User: The target is a DUF5619 domain-containing protein from Desulfomonile tiedjei: MADPRRITREMLHRPIDVHVNGVSLNLKNAKVIADEKALEFSSNPILLAWFEKKTGRHSPNIVYGAQEKPSWLVYAQFRGGSISVNINNEEYVFIYRSGEHTPYQLP
The starting minibinder is: MSKSEKELKELRKLLFKPKAFRKLMKENGFSEQFLKEIEERAQYIIDEIKNPKTRKEGEENAKRFLKVLLESIQAFRRKQAEKAAQ

Backbone model:
């Protein structure tokens, strides 16, 4: 059975490593940091998934049959997640797609 | 051409064959809920490939999508092989 708290850097597609010192991270402030980093790679980053290592919490809450990667990660990869922000060695992971590639994406 | 590249080419053919694609996904352990999400993404990629303005992006998206798909299938088959060896 897969442990949703066990992800490795190698599972992430071209991760963007961010190292934050001197602050205690939570989901809210980690997301602010990740959003700002994602904006360096897309003018309209669309959040697909996130993961918090200390609690094992993640979004989306989805299940499929393969057991080697967490379902939330595979979901994001299938949905076009190309911007993977990796904070403090998987303490927080945020995965975005660029809205700029959607043919019918409205501003 | 490597074995993985041959497998990806065969999977790409299935991207354009909805019944065969769905059958392959079901045979490889994808839930009905997740299969719906996968099929919607596949259709989006097909539409990108058919439009000359987005074809380059669509081909790149197809390669990434199919790589993830292949890895998921291989993981499922490896798990099934472990069970059969009991």
């Amino acid at each position: 059975m897969a442990d949703p708290r066990r992800i490795t850097r190698e599972m992430l597609h071209r991760p963007i490593d961010v190292h934050v010192n001197g602050v205690s991270l939570n989901l809210k402030n980690a997301k602010v940091i990740a959003d700002e980093k994602a904006l360096e790679f897309s003018s309209n980053p669309i959040l697909l998934a996130w993961f918090e290592k200390k609690t094992g919490r993640h979004s989306p809450n989805i299940v499929y049959g393969a057991q080697e990667k967490p379902s939330w990660l595979v979901y994001a990869q299938f949905r076009g997640g190309s911007i993977s922000v990796n904070i403090n060695n998987e303490e927080y992971v945020f995965i975005y797609r660029s809205g700029e590639h959607t043919p019918y994406q409205l501003p | 051409m490597s074995k993985s590249e041959k497998e990806l080419k065969e999977l790409r053919k299935l991207l354009f064959k909805p019944k065969a694609f769905r059958k392959l996904m079901k045979e490889n352990g994808f839930s009905e809920q997740f299969l719906k999400e996968i099929e919607e993404r596949a259709q989006y990629i097909i539409d990108e490939i058919k439009n000359p303005k987005t074809r380059k992006e669509g081909e790149e998206n197809a390669k990434r999508f199919l790589k993830v798909l292949l890895e998921s299938i291989q993981a499922f088959r490896r798990k099934q092989a472990e069970k059969a060896a009991q």
Where do they meet?

Model: Binder helices 3 and 4 and the loop before helix 3 face the target. Binder F30, F34, I38, F65, V68 and L69 surround target F78, with target Y64 nearby, while binder E37 and E40 pair with target R79. All structures and mutation effects here are computed, not measured.

User: What do F30->I, F65->I and S72->K do to the binder?

Model: This mutant scores below the start. Both phenylalanines lie against target F78, and binder S72 hydrogen-bonds to target Y64. Smaller, branched side chains and a long lysine may fit this aromatic patch poorly, but the mutant's placement is too uncertain to tell.

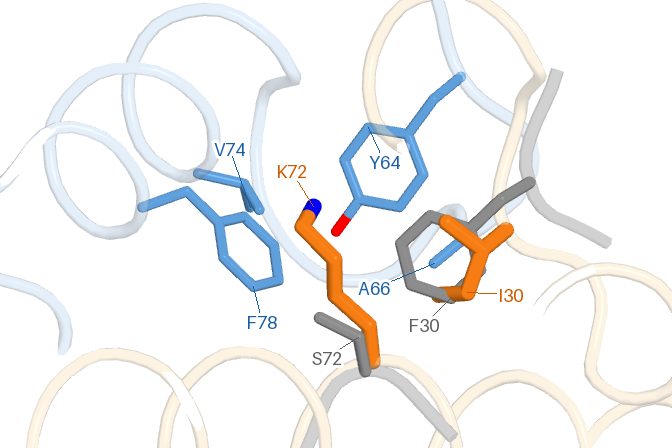
S72->K and F30->I overlaid on the earlier pose near target Y64, A66, V74 and F78, with old side chains gray, new ones orange and target residues blue. The close-ups each come from a single predicted structure, whose polar contacts are dashed; some don't hold up in repeat predictions, and the text doesn't count them.

User: What about E37->D with A75->G?

Model: The calculation favors the pair, which becomes the current lead. In helix 3, binder E37 touches target Y75 and pairs with target R79; the shorter aspartate instead lies against target Y64 and hydrogen-bonds to it. Binder G75 only grazes target E68, where alanine makes fuller contact. The pose shifts, bringing binder Q33 onto target Y64, while binder G29 loses its backbone bond and F30 its aromatic contacts. The new grip on the tyrosine may outweigh those losses.

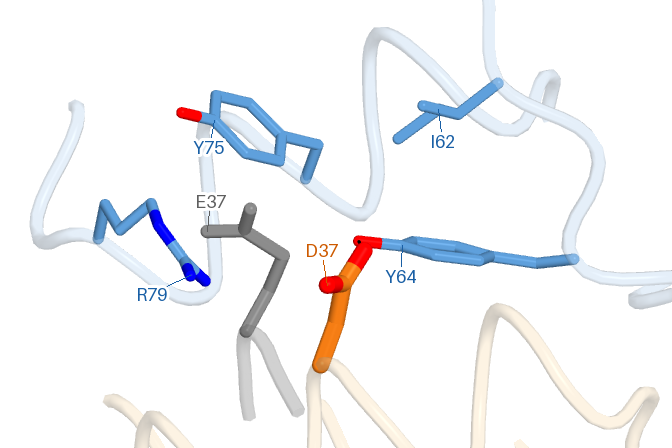
E37->D beside target I62, Y64, Y75 and R79.

User: Next, S31->A and E40->L?

Model: They are predicted to be very harmful, and no reliable pose emerges. In the current lead, binder loop residue S31 hydrogen-bonds to the backbone of target V63 and Y64, whereas binder E40 hardly reaches target R79. Alanine has no hydroxyl, so lost loop bonding is the likelier cause.

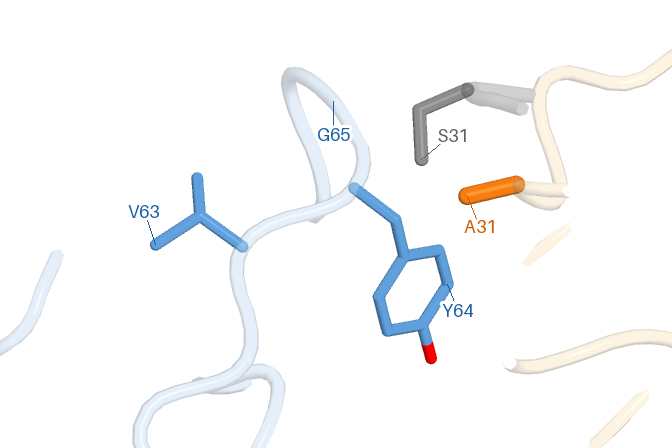
S31->A beside target V63, Y64 and G65.

User: How do R41->K, F65->L and F76->N fare?

Model: This mutant is predicted to bind much more tightly and takes over as the current lead. Binder F76, in helix 4, has no steady contact, but asparagine there hydrogen-bonds to the backbone of target G65 and Q67. A small amide suits a loop with exposed peptide groups. Binder K41 trades arginine's bond to the target F78 backbone and its contact with target R79 for packing against target F78 and Y104. Binder L65 stays on target F78, binder L69 leaves it, and binder F30 settles against target G65 and A66. The asparagine may drive the gain, though its effect isn't isolated.

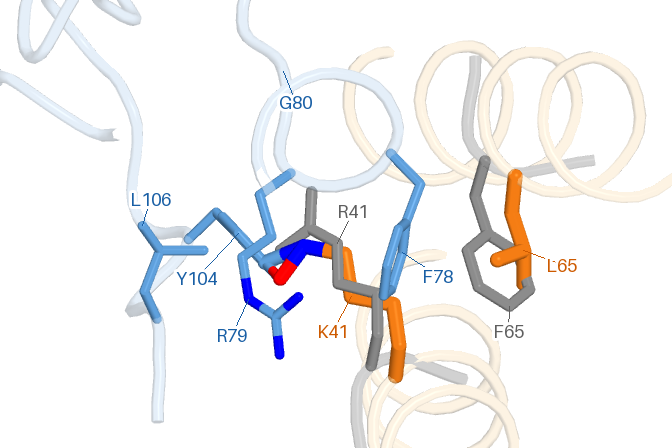
R41->K and F65->L near target F78, R79 and Y104.

User: And G75->Q with Q80->V?

Model: Together they score far below the current lead, with no dependable placement. Binder G75 and Q80, in helix 4, merely brush target E68 and Q67, so lost contacts explain little. Glutamine might crowd the target loop, and valine is a poorer helix former.

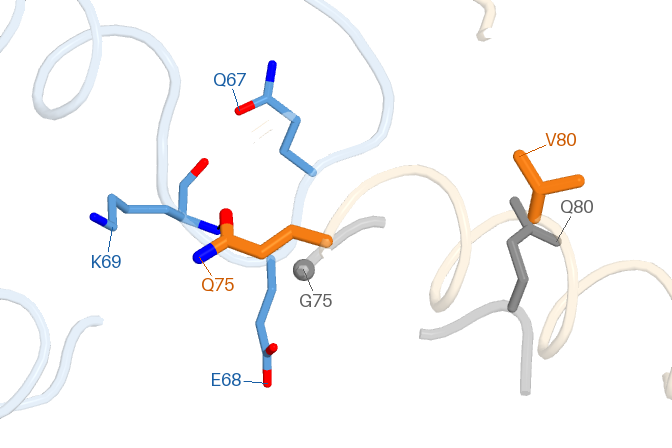
G75->Q and Q80->V near target Q67, E68 and K69.

User: What happens with F34->P and D37->N?

Model: Binding becomes much less likely, by the model, which cannot settle on a complex. Binder F34 rests against target Y64 and V74; proline removes that ring and can distort helix 3. Binder D37 now pairs with target R79 as well as bonding to target Y64, and asparagine lacks the charge for that salt bridge.

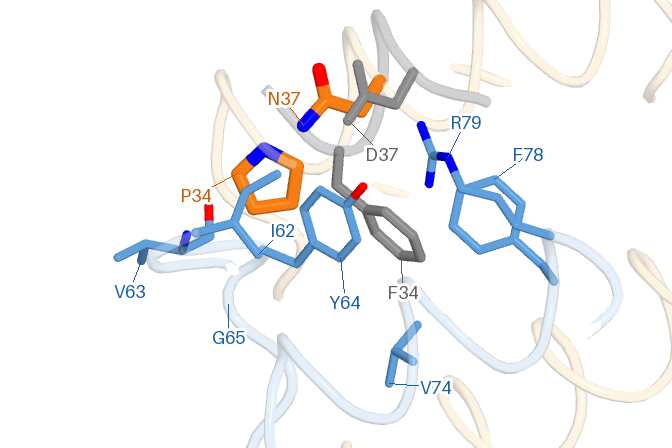
D37->N and F34->P overlaid on the earlier pose near target Y64, V74, F78 and R79.

User: What of F30->I, Q33->E and E40->A?

Model: The calculation strongly disfavors them and leaves the pose unresolved. Binder F30 covers target G65 and A66, binder Q33 lies along target Y64, and binder E40 touches target P107. Isoleucine may cover the loop less well, glutamate adds charge near binder D37, and alanine shortens the reach toward the target's tail.

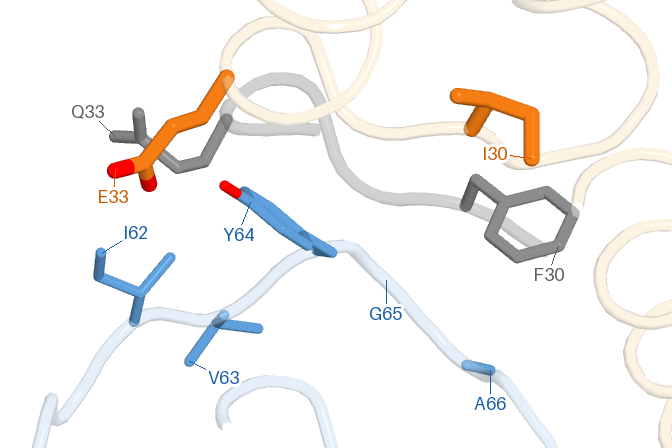
Q33->E and F30->I near target I62, Y64, G65 and A66.

User: Suppose the mutations are F34->A, E57->D and K83->R.

Model: Much weaker binding is predicted, without a trustworthy pose. Binder E57 and K83 only skim target P103 and Q67, and both keep their charge. That points to binder F34, since a methyl group cannot fill the ring's space against target Y64 and V74.

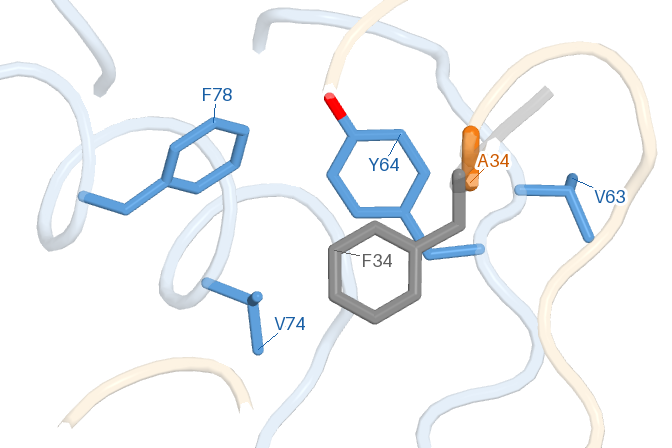
F34->A overlaid on the earlier pose near target V63, Y64, V74 and F78.

User: How about F34->R, K41->W and Y44->K?

Model: This mutant scores far below the current lead and has no clear docking position. Arginine brings charge to binder F34's nonpolar contact, and tryptophan adds bulk where binder K41 fits against target F78 and Y104. Binder Y44 lies along target Y104 and Q105 and hydrogen-bonds to the backbone of target P103 and Q105, which flexible lysine may not reproduce. Any of these could be responsible.

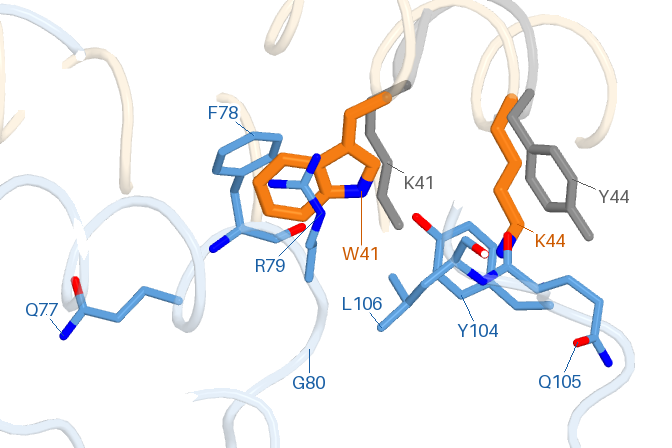
K41->W and Y44->K overlaid on the earlier pose near target F78, Y104 and Q105.

User: What do Q33->E, D37->E and N76->Y give?

Model: They make the design far less likely to bind, by the model, and its placement is uncertain. The glutamates alter two binder contacts with target Y64, adding charge at one and length at the other. Tyrosine replaces the binder N76 amide that bonds to target G65 and Q67, and is probably too large to do that job.

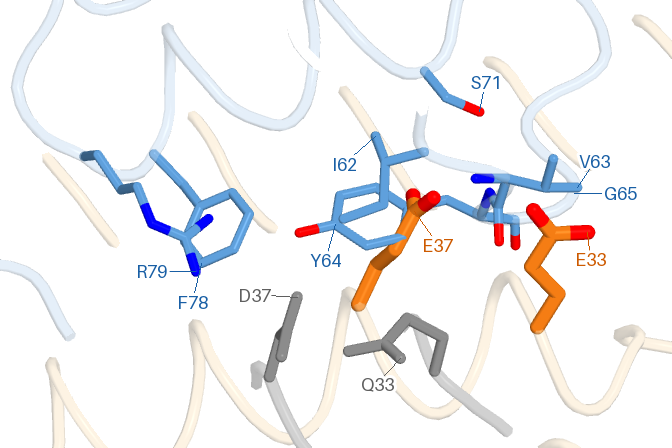
D37->E and Q33->E overlaid on the earlier pose near target I62, Y64 and R79.

User: And Y44->E, R64->H and N76->D?

Model: The set is strongly disfavored by the calculation, with no convincing complex. Glutamate removes the binder Y44 ring from the target's tail, and histidine is shorter than binder R64, which reaches target F78 and G80. Aspartate matches binder N76 in shape but cannot donate a side-chain hydrogen bond, and it brings negative charge near target E68.

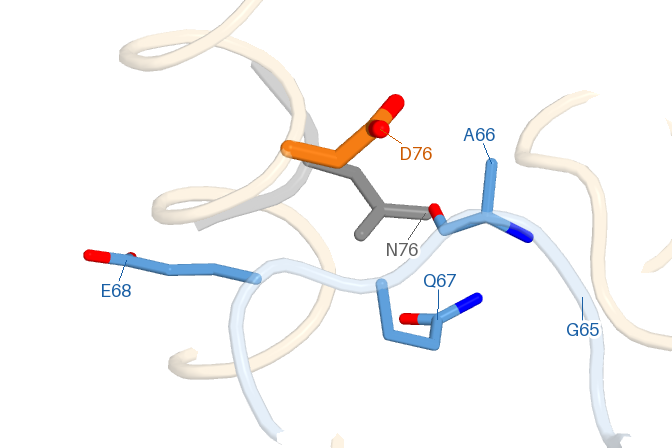
N76->D beside target G65, A66, Q67 and E68.

User: What comes of D37->W, R64->Y and S72->M?

Model: The mutant is predicted to bind far more weakly. Binder W37 meets target F78 and R79, but aspartate's salt bridge and its hydrogen bond to target Y64 are gone. The tyrosine at binder position 64 scarcely reaches target Q77. Binder M72 lies against target V74 and F78, where serine only grazes the valine, yet binder Q33, F34 and K41 all lose contacts. The added bulk seems to displace existing packing.

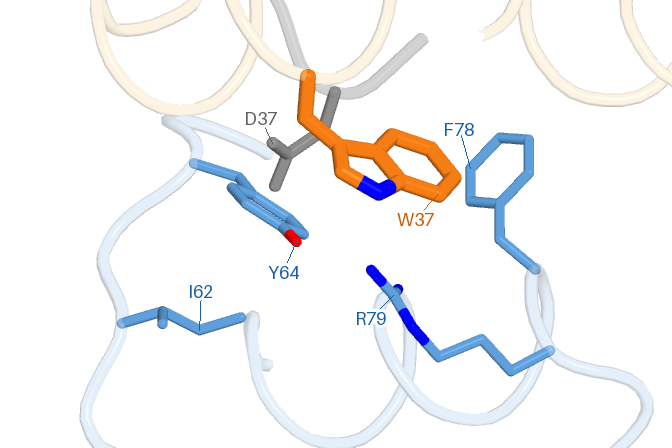
D37->W near target I62, Y64, F78 and R79.

User: Next come R64->H, G75->N and R77->K.

Model: These are predicted to be very harmful, leaving the binder without a well-defined position. Binder R77 has no steady target contact, and lysine keeps its charge. More plausibly, histidine loses binder R64's reach to target F78 and G80, or asparagine needs more room than binder G75 beside target E68.

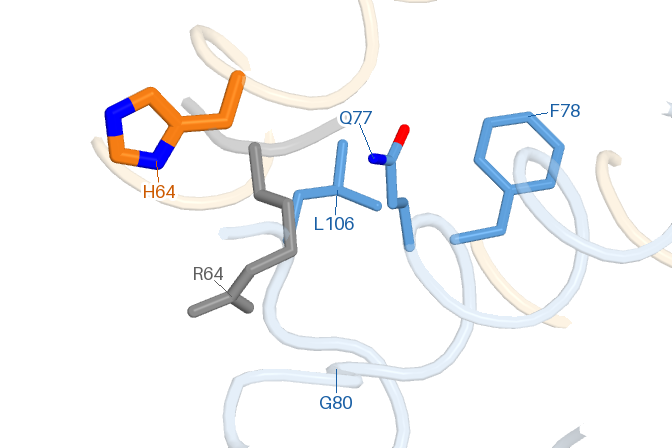
R64->H near target Q77, F78, G80 and L106.

User: What about E71->D, N76->H and Q86->G?

Model: They score well below the current lead. The shorter binder D71 loses the salt bridge to target K69, and binder H76 just brushes target A66, without asparagine's backbone bonds. Binder position 86 stays out of contact. The pose shifts: binder K41 gains backbone bonds to target F78, P103 and Y104, while binder F30, V68 and K79 lose contacts. Those new bonds apparently cannot make up for releasing the target loop.

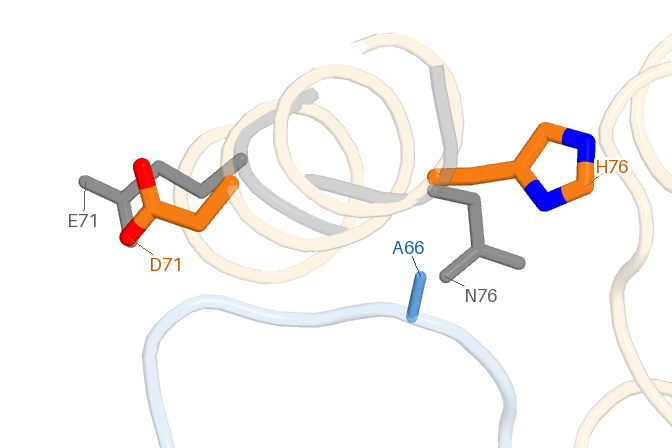
N76->H and E71->D near target A66, with the old binder overlaid on the new pose.

User: And D37->N, Y44->L and N76->H?

Model: By the model, this mutant is much less likely to bind, and no pose is reliable. It removes the binder charge facing target R79, the hydroxyl and ring facing the target's tail, and the amide facing target G65 and Q67. With three polar anchors altered together, their shares of the loss can't be separated.

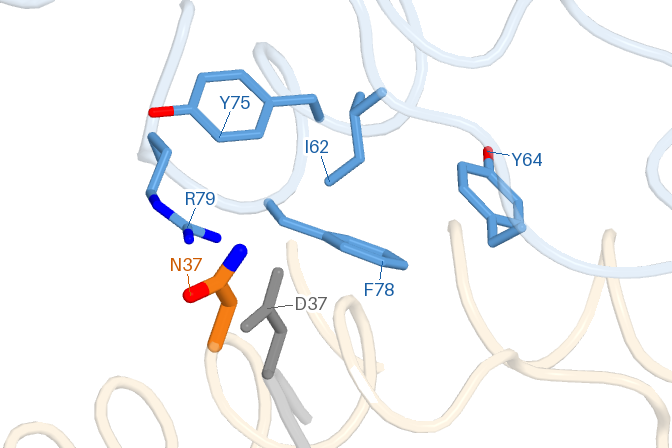
D37->N near target Y64, Y75, F78 and R79.

User: How do E48->L, N61->E and L65->V do?

Model: They are predicted to be helpful, and the mutant becomes the current lead. Binder L48, in helix 3, keeps glutamate's contact with target Y104 but offers the ring a nonpolar partner. Binder E61 gives up asparagine's faint touch on that tyrosine, and the smaller V65 still meets target F78. Binder R64 gains hydrogen bonds to the backbone of target Q77 and F78, and binder Y44 reaches target L106. A closer fit around the two target rings may explain the gain.

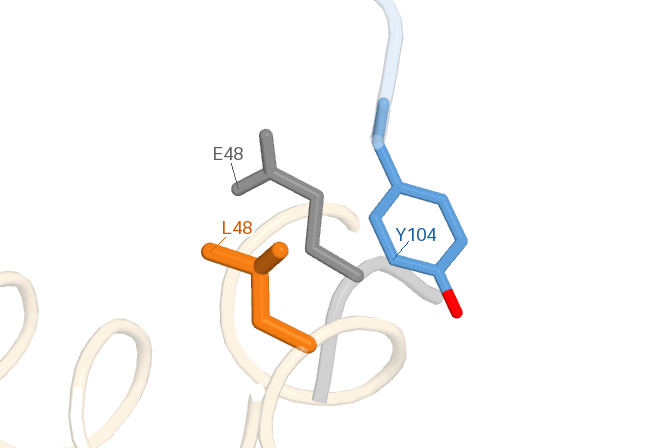
E48->L beside target Y104.

User: What follows from F34->K, D47->I and G75->H?

Model: The calculation heavily disfavors this mutant. Binder F34 nestles against target Y64, V74 and F78, and binder G75 grazes target E68, but neither replacement holds a steady contact. The binder adopts a different pose, in which position 47, out of contact as aspartate, puts isoleucine against target P60, I62, S71 and Y75. That patch appears a poor substitute for the phenylalanine's site.

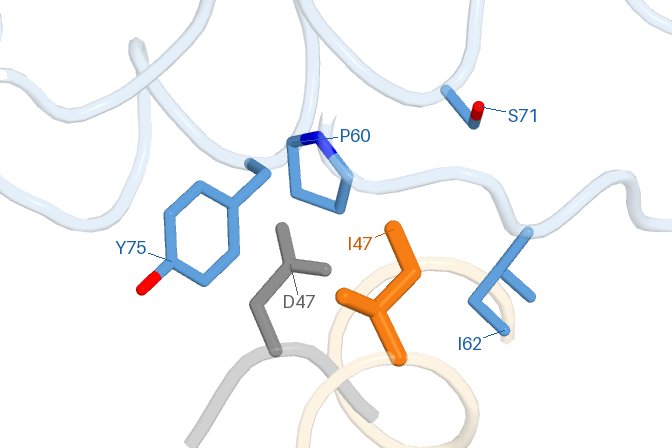
D47->I near target P60, I62, S71 and Y75, with the old binder overlaid on the new pose.

User: What about E40->L with G75->H?

Model: The pair is predicted to bind much more weakly, with no firm placement. Binder E40 touches target P107, and binder G75 sits by target E68. Glutamine, asparagine and histidine at binder position 75 all appear in poor mutants, suggesting limited room, but so do leucine and alanine at 40, so the cause stays open.

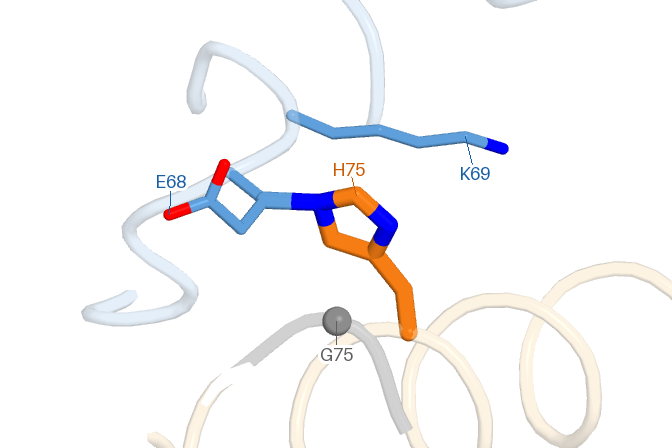
G75->H near target E68 and K69.

User: And F34->T, D37->E and N76->H?

Model: This mutant scores far below the current lead, and its pose is doubtful. Threonine offers target Y64, V74 and F78 much less surface than binder F34. Glutamate keeps binder D37's charge but may overshoot its bond to target Y64, and histidine probably cannot reproduce binder N76's bonds to target G65 and Q67.

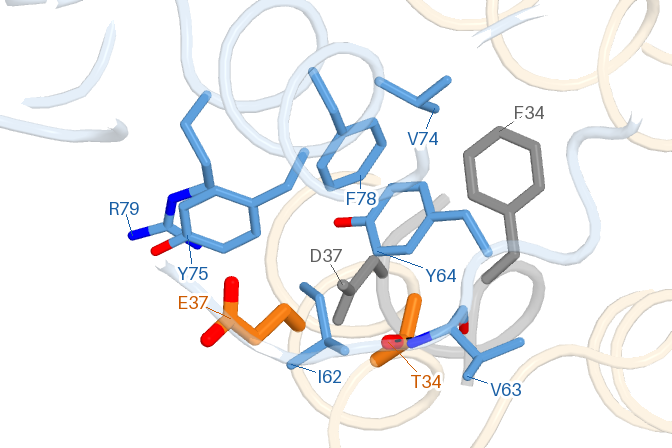
D37->E and F34->T near target Y64, V74, F78 and R79.

User: Which design comes out best overall?

Model: The current lead, carrying E37->D, R41->K, E48->L, N61->E, F65->V, A75->G and F76->N. It scores far above the start, with a confidently predicted interface.

Its sequence is: MSKSEKELKELRKLLFKPKAFRKLMKENGFSEQFLKDIEEKAQYIIDLIKNPKTRKEGEEEAKRVLKVLLESIQGNRRKQAEKAAQ

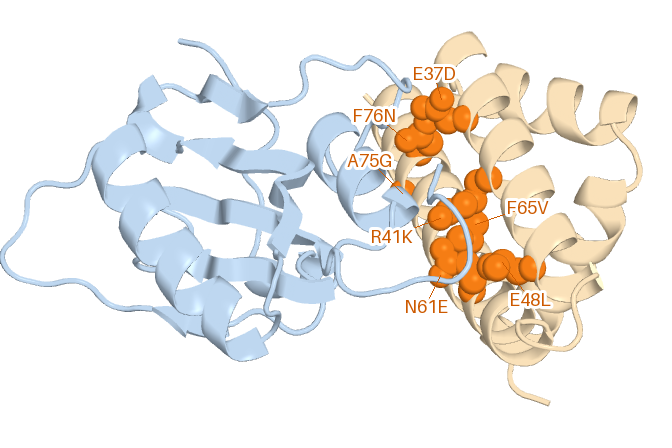
The whole final complex, with the target pale blue, the binder pale orange and side chains that differ from the start as orange spheres.

User: What does this target want from a binder?

Model: The predictions favor nonpolar cover for its aromatic rings, edged by precise hydrogen bonds. Binder F34 lies against target Y64, V74 and F78, and binder I38, K41, V65 and V68 also meet target F78. Binder Y44 and L48 cover target Y104.

The favored polar anchors are mostly short: binder S31 for the target V63 and Y64 backbone, D37 for target Y64 and R79, and N76 for the target G65 and Q67 backbone. Longer side chains serve at the edges, where binder R64 reaches the target Q77 and F78 backbone, and binder E71 and R78 pair with target K69 and E68.

The predictions argue against losing the ring at binder positions 30, 34 or 44, changing the length or charge of D37, replacing N76, or adding bulk at 72 or 75. Because every mutant combines several mutations, these preferences are inferred from patterns, with no single position tested alone.